# Side-chain replacements in a nanobody against a phage VRR-NUC protein

The target is a VRR-NUC domain-containing protein from an uncultured Caudovirales phage.

Target sequence: MTPEGLVKKTIKAMLSHHKVYYTMPLGAGFGVAGVPDFLCCVDGVFLAVEAKAGKGKTTALQDRQLAAIQAAGGHALVIREKNINELEEKLIWIKQNSTALRR

Starting nanobody, numbered sequentially along the chain: QVQLVESGGGLVRPGGSLRLSCAASGSTDLIYSMGWYRQAPGKQRELVARINIFGNTTYADSVKGRFTISRDNAKNAVYLQMNSLKPEDTAVYYCNAYRLSGEAGEYWGQGTQVTVSS

Structure prediction before any mutation:
Amino acid sequence: MTPEGLVKKTIKAMLSHHKVYYTMPLGAGFGVAGVPDFLCCVDGVFLAVEAKAGKGKTTALQDRQLAAIQAAGGHALVIREKNINELEEKLIWIKQNSTALRR
Amino acid sequence: QVQLVESGGGLVRPGGSLRLSCAASGSTDLIYSMGWYRQAPGKQRELVARINIFGNTTYADSVKGRFTISRDNAKNAVYLQMNSLKPEDTAVYYCNAYRLSGEAGEYWGQGTQVTVSS
């Protein structure tokens, strides 16, 4: 398993453990370029997660997608080995702060 | 289906050292984090140190610089090197594992006593 594969496996497990709906868009020649690896609904809140490993960097297209999500009111994270705990912290924070807004 | 077995506790004088060990067995796929919590009589259980599968660590402020956590992912084992021990470190130390797959959730060891006394 590649280093990025282990990061993605861990992200999937965290999302499933916290009962998050998510999809992993395919880039098979259709759709928008640079879409994050995970598009999530966390108690009604939009969260995008881009997975990287080691010193891997987001592309300019990925950066534009992440910025557009944030500008639209969603959340966006770039997750790698060093900050993977940030994903779970974000999920917990969203669930704690979204309960009053759920309709 | 995860069993945690601690070892290495005991009695030590102030300034001394101990090394705690904990090994996970059973269904050990994707044990995301392992760590140590402690509970002194009359106090709440508190985090001492935690380490995830990628080696990221978290330490309680009271132990930073004195304790070092490490992990062997192949053995599903976690270790706590405790140096410069103080009487306030006296507690029962519990191994903890946070598993993300299978029967996900937290698993706890039975605890090992650490006593720091003159």

All structures and binding effects here are computed, not measured, and may be mistaken.

## 1. Binder positions 32 and 100

I read histidine in place of Tyr32 (CDR1), with alanine in place of Leu100 (CDR3), as a large predicted loss against the starting design, our first reference. Tyr32 packs against the target's Thr10, Met14 and Ile84 and hydrogen-bonds to its Asn85, while Leu100 covers target Ala13, Met14 and His17. The mutant has no reliable pose, perhaps because both replacements remove nonpolar surface around that methionine. Neither is kept.

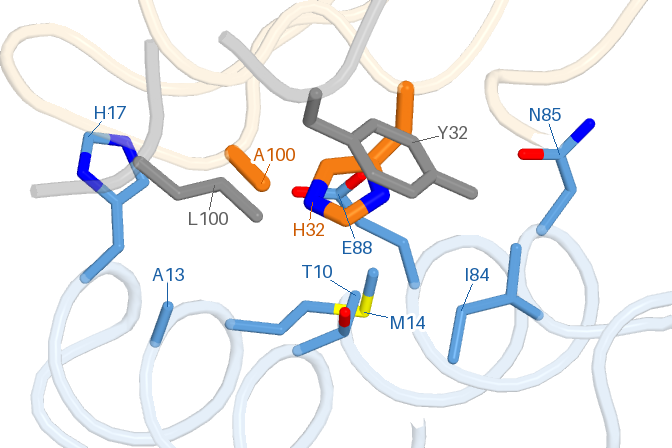
Histidine in place of Tyr32 and alanine in place of Leu100 near target Thr10, Met14 and His17, with old side chains gray, new ones orange and target residues blue. Here and below, any dashes link polar atoms that lie close in one sampled model; the text counts only contacts that most of the models share.

## 2. Binder positions 32 and 53

With leucine in place of Tyr32 and valine in place of Ile53 (CDR2), the mutant is predicted to bind far worse. No convincing complex emerges. Ile53 only grazes the target's Leu6 and Thr10, so losing the broad ring at 32 seems the likelier cause, though the pairing leaves this open. The reference stands.

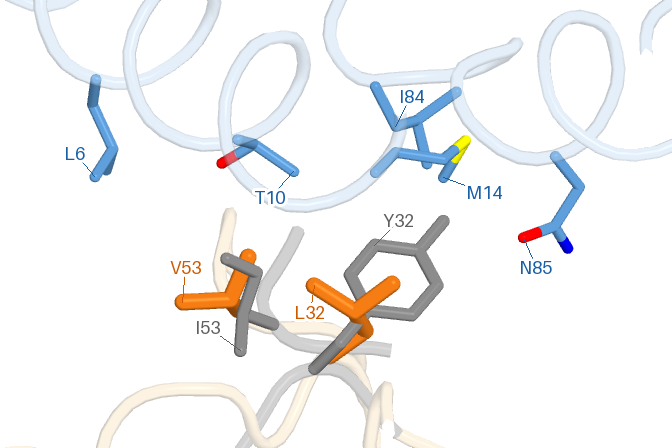
Leucine in place of Tyr32 and valine in place of Ile53, with target Leu6, Thr10, Met14 and Ile84.

## 3. Binder positions 52 and 98

With serine in place of Asn52 (CDR2) and phenylalanine in place of Tyr98 (CDR3), predicted binding comes out much weaker than for the reference. Asn52 just brushes target Ile84 and Asn85, whereas Tyr98 both packs against and hydrogen-bonds to target His17 and Glu88. Phenylalanine lacks the hydroxyl for those bonds, but either replacement could explain why the pose becomes uncertain. Both are dropped.

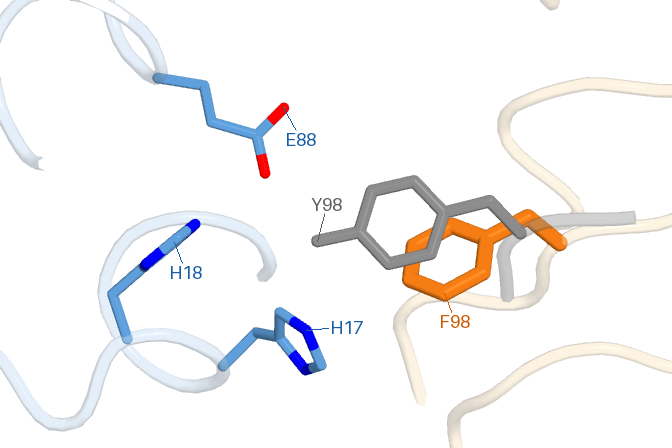
Phenylalanine in place of Tyr98, with target His17, His18 and Glu88.

## 4. Binder position 52

For leucine in place of Asn52, the predicted change in binding is an increase. Like asparagine, leucine only skims the target's Ile84 and Asn85. Elsewhere, binder Asn56 gains a hydrogen bond to the backbone of target Lys82, and binder Tyr32 loses its bond to target Asn85. A similarly shaped but nonpolar side chain may let CDR2 settle more favorably. This mutant becomes the reference.

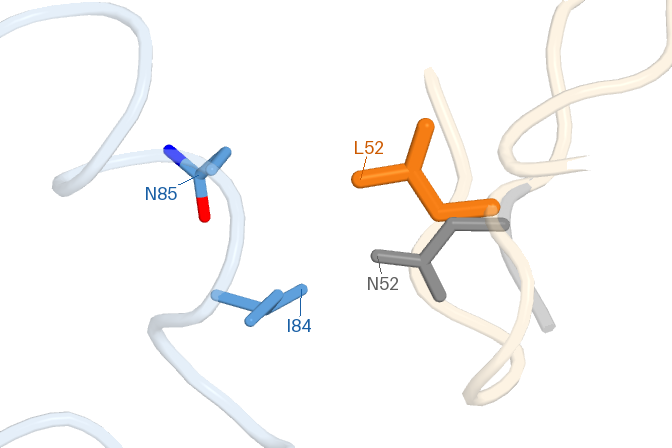
Leucine in place of Asn52, with target Ile84 and Asn85.

## 5. Binder position 54

Glutamate in place of Phe54 (CDR2) looks to me like a large loss in predicted binding. The ring rests against target Leu6, Val7, Thr10, Glu81 and Ile84, and the mutant cannot be placed with confidence. A carboxylate probably suits neither this largely nonpolar patch nor the acidic residue at its edge. Phe54 stays.

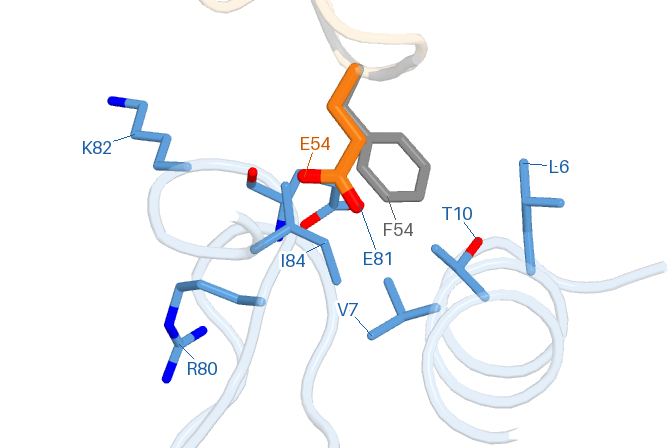
Glutamate in place of Phe54, laid onto the reference pose, with target Leu6, Val7, Thr10, Glu81 and Ile84.

## 6. Binder position 30

The mutant with phenylalanine in place of Leu30 (CDR1) is expected to bind much worse. Leucine lies against target Lys9, and the ring keeps that contact while also reaching Leu6. Across the interface, however, binder Tyr98 stops packing against target Glu88. The extra bulk may shift the whole nanobody, so an added contact need not help. Leu30 stays.

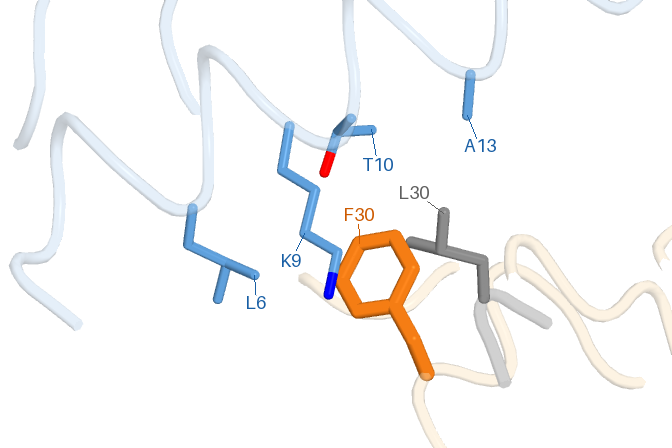
Phenylalanine in place of Leu30, with target Leu6, Lys9, Thr10 and Ala13.

## 7. Binder positions 29 and 54

Glutamate in place of Asp29 (CDR1) and methionine in place of Phe54 leave computed binding far below the reference. Asp29 forms a salt bridge with target Lys9, and glutamate keeps the charge on a longer arm. Methionine stays nonpolar but trades a flat ring for a flexible chain. Mild as both seem, no dependable pose results, and neither is kept.

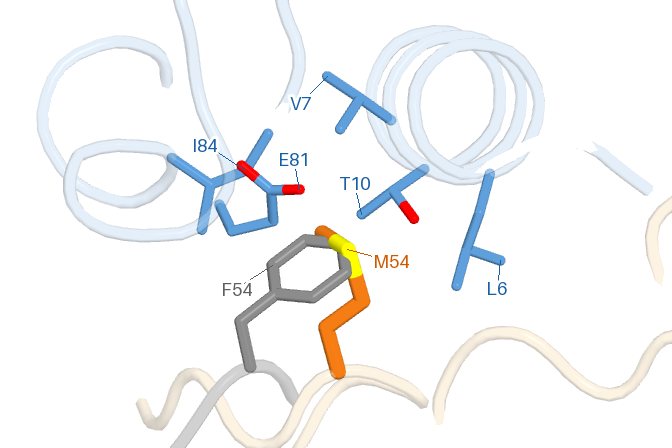
Methionine in place of Phe54, with target Leu6, Val7, Thr10, Glu81 and Ile84.

## 8. Binder positions 29 and 98

Proline in place of Asp29, with phenylalanine in place of Tyr98, gives a large predicted decrease in binding. Proline gives up the salt bridge and makes no lasting target contact, and binder Leu30 comes off target Lys9. Phe98 still leans on target His17 but loses both hydrogen bonds and its packing against Glu88. Either site could account for the decline, and the reference is unchanged.

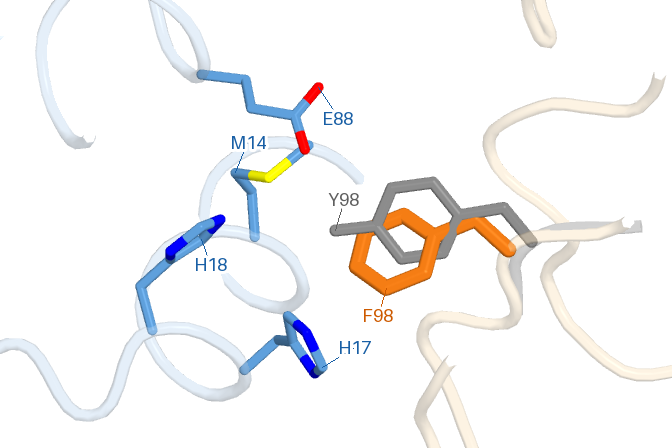
Phenylalanine in place of Tyr98, with target Met14, His17, His18 and Glu88.

## 9. Binder position 100

As I see it, threonine in place of Leu100 is a large loss for modelled binding. Leucine spans Ala13, Met14 and His17 along a target helix, while the mutant finds no settled pose. Threonine is probably too short and polar to cover that surface, and it is discarded.

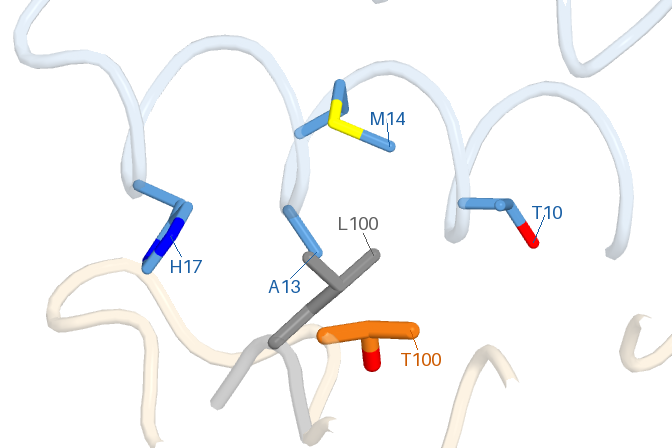
Threonine in place of Leu100, laid onto the reference pose, with target Ala13, Met14 and His17.

## 10. Binder position 52

With valine in place of Leu52, the nanobody is predicted to bind far worse. Its pose becomes unreliable, which leucine's faint contact with target Ile84 and Asn85 hardly explains. Since asparagine supports a pose here, nonpolar character cannot be the whole story. Valine's shorter reach or its branch beside the backbone may matter. Leu52 stays.

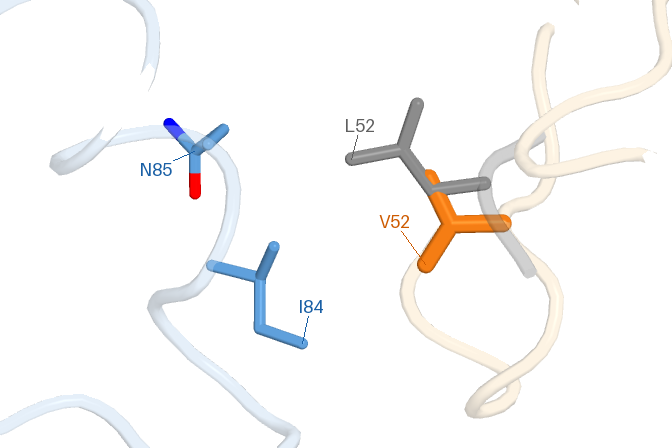
Valine in place of Leu52, with target Ile84 and Asn85.

## 11. Binder positions 32 and 100

With phenylalanine in place of Tyr32 and isoleucine in place of Leu100, predicted binding comes out stronger than for the reference. Phe32 keeps the packing against target Thr10, Met14 and Ile84, and the hydroxyl may be dispensable now that its bond to Asn85 is already gone. Ile100 still covers target Ala13, Met14 and His17, and binder Ala104 regains contact with that histidine. This mutant cannot apportion the credit, and both replacements enter the new reference.

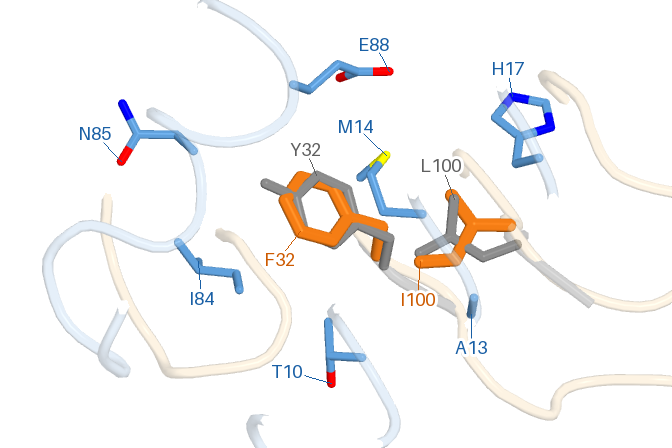
Phenylalanine in place of Tyr32 and isoleucine in place of Leu100, with target Thr10, Ala13, Met14, His17 and Ile84.

## 12. Binder positions 52 and 56

For tryptophan in place of Leu52 and arginine in place of Asn56 (CDR2), the computed change in binding is a steep decrease. Leu52 by now packs against target Asn85, as does tryptophan. Asn56 hydrogen-bonds to the backbone of target Glu81 and Lys82 and packs against the lysine. Arginine trades all this for a hydrogen bond and packing at Asn85. Lost backbone bonds or crowding by two large residues could be responsible, and neither replacement is kept.

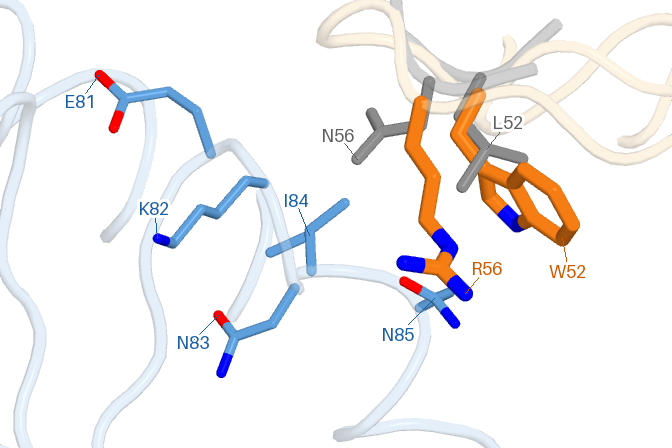
Tryptophan in place of Leu52 and arginine in place of Asn56, with target Glu81, Lys82 and Asn85.

## 13. Binder positions 52 and 54

I take glutamate in place of both Leu52 and Phe54 to be a large predicted loss. Two charges replace the side chains that pack against target Asn85 and the patch around Val7, and no credible pose remains. Glu54 alone has the same effect in mutant 5, so this says little about Glu52. The reference stands.

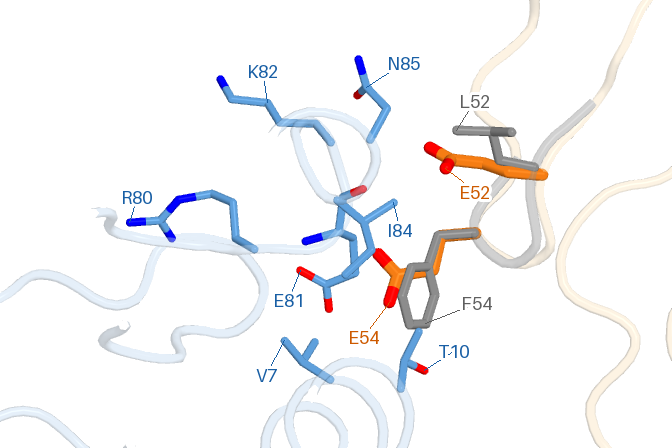
Glutamate in place of both Leu52 and Phe54, laid onto the reference pose, with target Val7, Glu81, Ile84 and Asn85.

## 14. Binder positions 32 and 52

The mutant with glutamine in place of Phe32 and threonine in place of Leu52 is expected to bind much worse. Its position on the target is unresolved. Glutamine offers a polar amide to target Met14 and Ile84, and threonine shares the short, branched shape of valine, so both are plausible causes. Both are dropped.

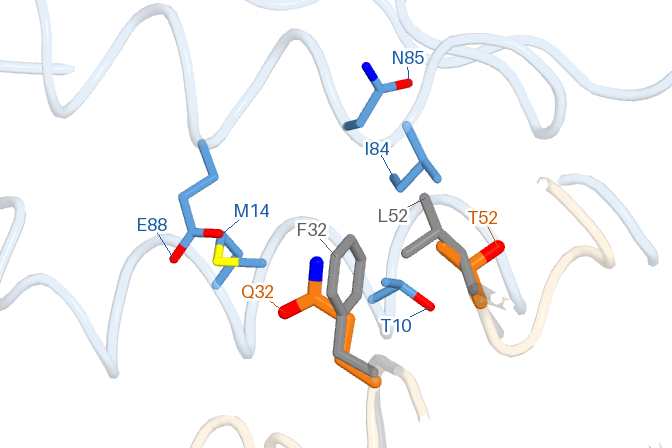
Glutamine in place of Phe32 and threonine in place of Leu52, laid onto the reference pose, with target Thr10, Met14, Ile84 and Asn85.

## 15. Binder positions 30 and 52

With asparagine in place of both Leu30 and Leu52, modelled binding is far weaker than for the reference. The leucines pack against target Lys9 and Asn85 respectively, and without them the pose is doubtful. The starting design tolerates Asn52, which suggests, without proving, that position 30 needs a nonpolar partner for the lysine's hydrocarbon stem. Both leucines stay.

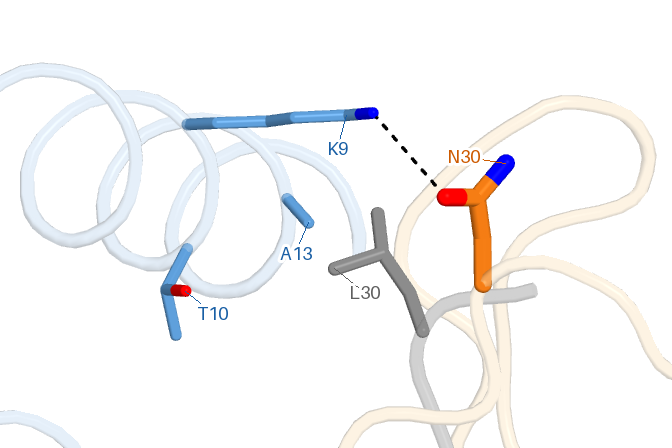
Asparagine in place of Leu30, with target Lys9, Thr10 and Ala13.

## 16. Binder positions 30 and 32

Phenylalanine in place of Leu30, with isoleucine in place of Phe32, brings a large decrease in predicted binding. No trustworthy complex forms. Phe30 is already unfavorable alone in mutant 6, and isoleucine may not span target Thr10, Met14 and Ile84 as a ring does. The reference is unchanged.

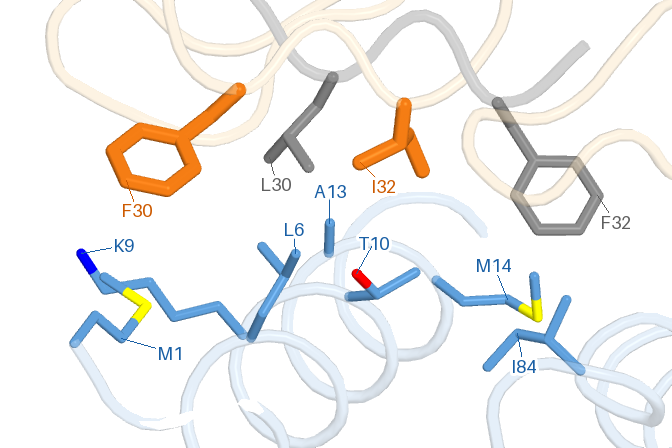
Phenylalanine in place of Leu30 and isoleucine in place of Phe32, with target Lys9, Thr10, Met14 and Ile84.

## 17. Binder positions 101 and 106

I read glycine in place of Ser101 and aspartate in place of Glu106, both in CDR3, as a predicted gain. Neither position contacts the target consistently, before or after. Binder Leu30 newly packs against target Ala13, while binder Asn56 stops packing against target Lys82. These contacts do not clearly explain the gain, which may reflect altered loop shape or flexibility. The pair joins the reference.

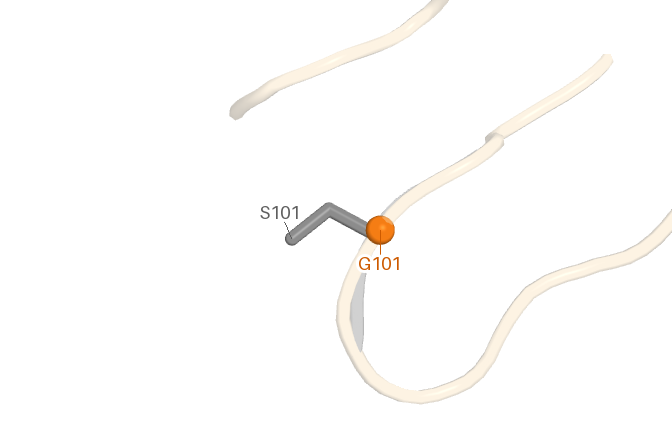
Glycine in place of Ser101, with no target residue close enough to be drawn.

## 18. Binder position 100

With leucine in place of Ile100, the nanobody is predicted to bind far worse. Both isomers pack against target Ala13, Met14 and His17, so the contacts do not explain the gap. Isoleucine's branching may give a snugger fit or a steadier loop, provided the side chain is also large and nonpolar, as threonine is not. Ile100 stays, and this reversal suggests it contributes to the gain in mutant 11.

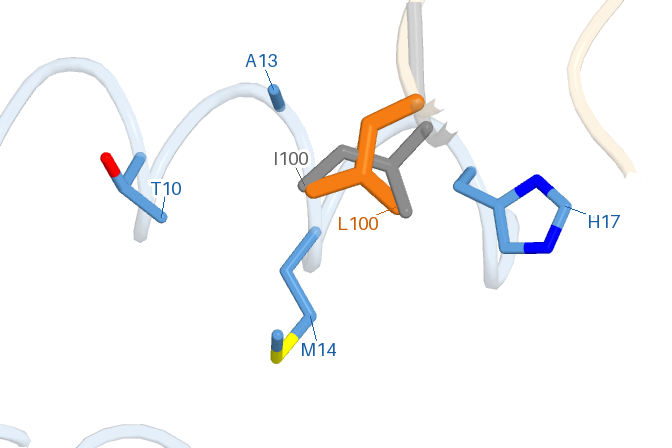
Leucine in place of Ile100, with target Thr10, Ala13, Met14 and His17.

## 19. Binder positions 54 and 56

With methionine in place of Phe54 and valine in place of Asn56, computed binding falls well below the reference. The mutant has no secure pose. Methionine removes the ring from the patch around target Val7, and valine's side chain cannot hydrogen-bond to the backbone of target Glu81 and Lys82. Their effects cannot be separated, and neither is kept.

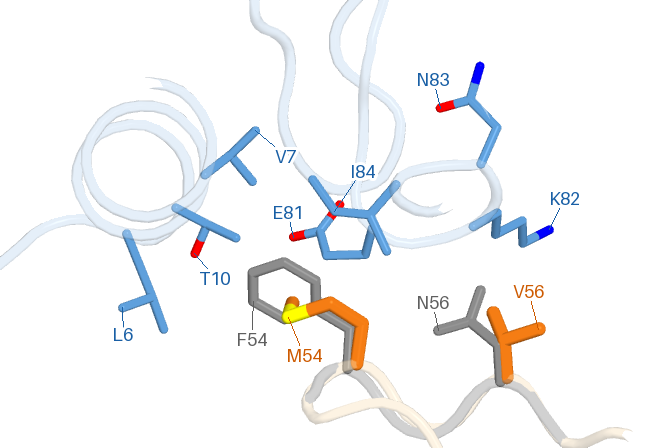
Methionine in place of Phe54 and valine in place of Asn56, laid onto the reference pose, with target Leu6, Val7, Glu81 and Lys82.

## The resulting design

The best design is mutant 17, which carries Phe32, Leu52, Ile100, Gly101 and Asp106. It is predicted to bind far better than the starting nanobody, with a confidently modelled interface.

Final sequence: QVQLVESGGGLVRPGGSLRLSCAASGSTDLIFSMGWYRQAPGKQRELVARILIFGNTTYADSVKGRFTISRDNAKNAVYLQMNSLKPEDTAVYYCNAYRIGGEAGDYWGQGTQVTVSS

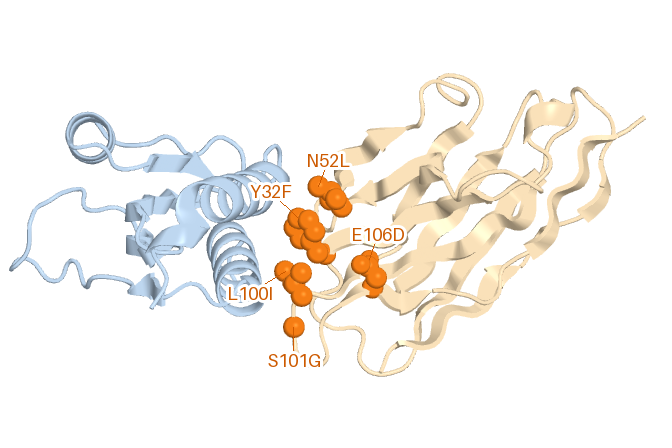
The whole final complex, with the target pale blue, the binder pale orange and side chains that differ from the start as orange spheres.

## What this target wants from a binder

The predictions favor a nonpolar core with precise hydrogen bonds at its edges. Binder Phe32 covers target Thr10, Met14 and Ile84, and binder Phe54 covers target Leu6, Val7, Thr10, Glu81 and Ile84. Both positions appear to want an aromatic ring, although most alternatives come paired with other replacements.

Medium-sized aliphatic side chains are favored around them: isoleucine at 100 against target Ala13, Met14 and His17, leucine at 30 against target Lys9 and Ala13, and leucine at 52 against target Asn85. Binder Ala104 adds packing on target His17, and Gly101 with Asp106 seems to help indirectly.

At the edges, the models favor keeping binder Tyr98, bonded to target His17 and Glu88, and binder Asn56, bonded to the backbone of target Glu81 and Lys82, though neither is tested alone. The case for Asp29 is less clear, since its salt bridge is not among the final contacts.

The clearest things to avoid, by these predictions, are glutamate at 54, phenylalanine at 30, valine at 52, and threonine or a return to leucine at 100. Shape appears to matter as much as chemical class, since even isomers touching the same target residues can differ greatly in predicted binding.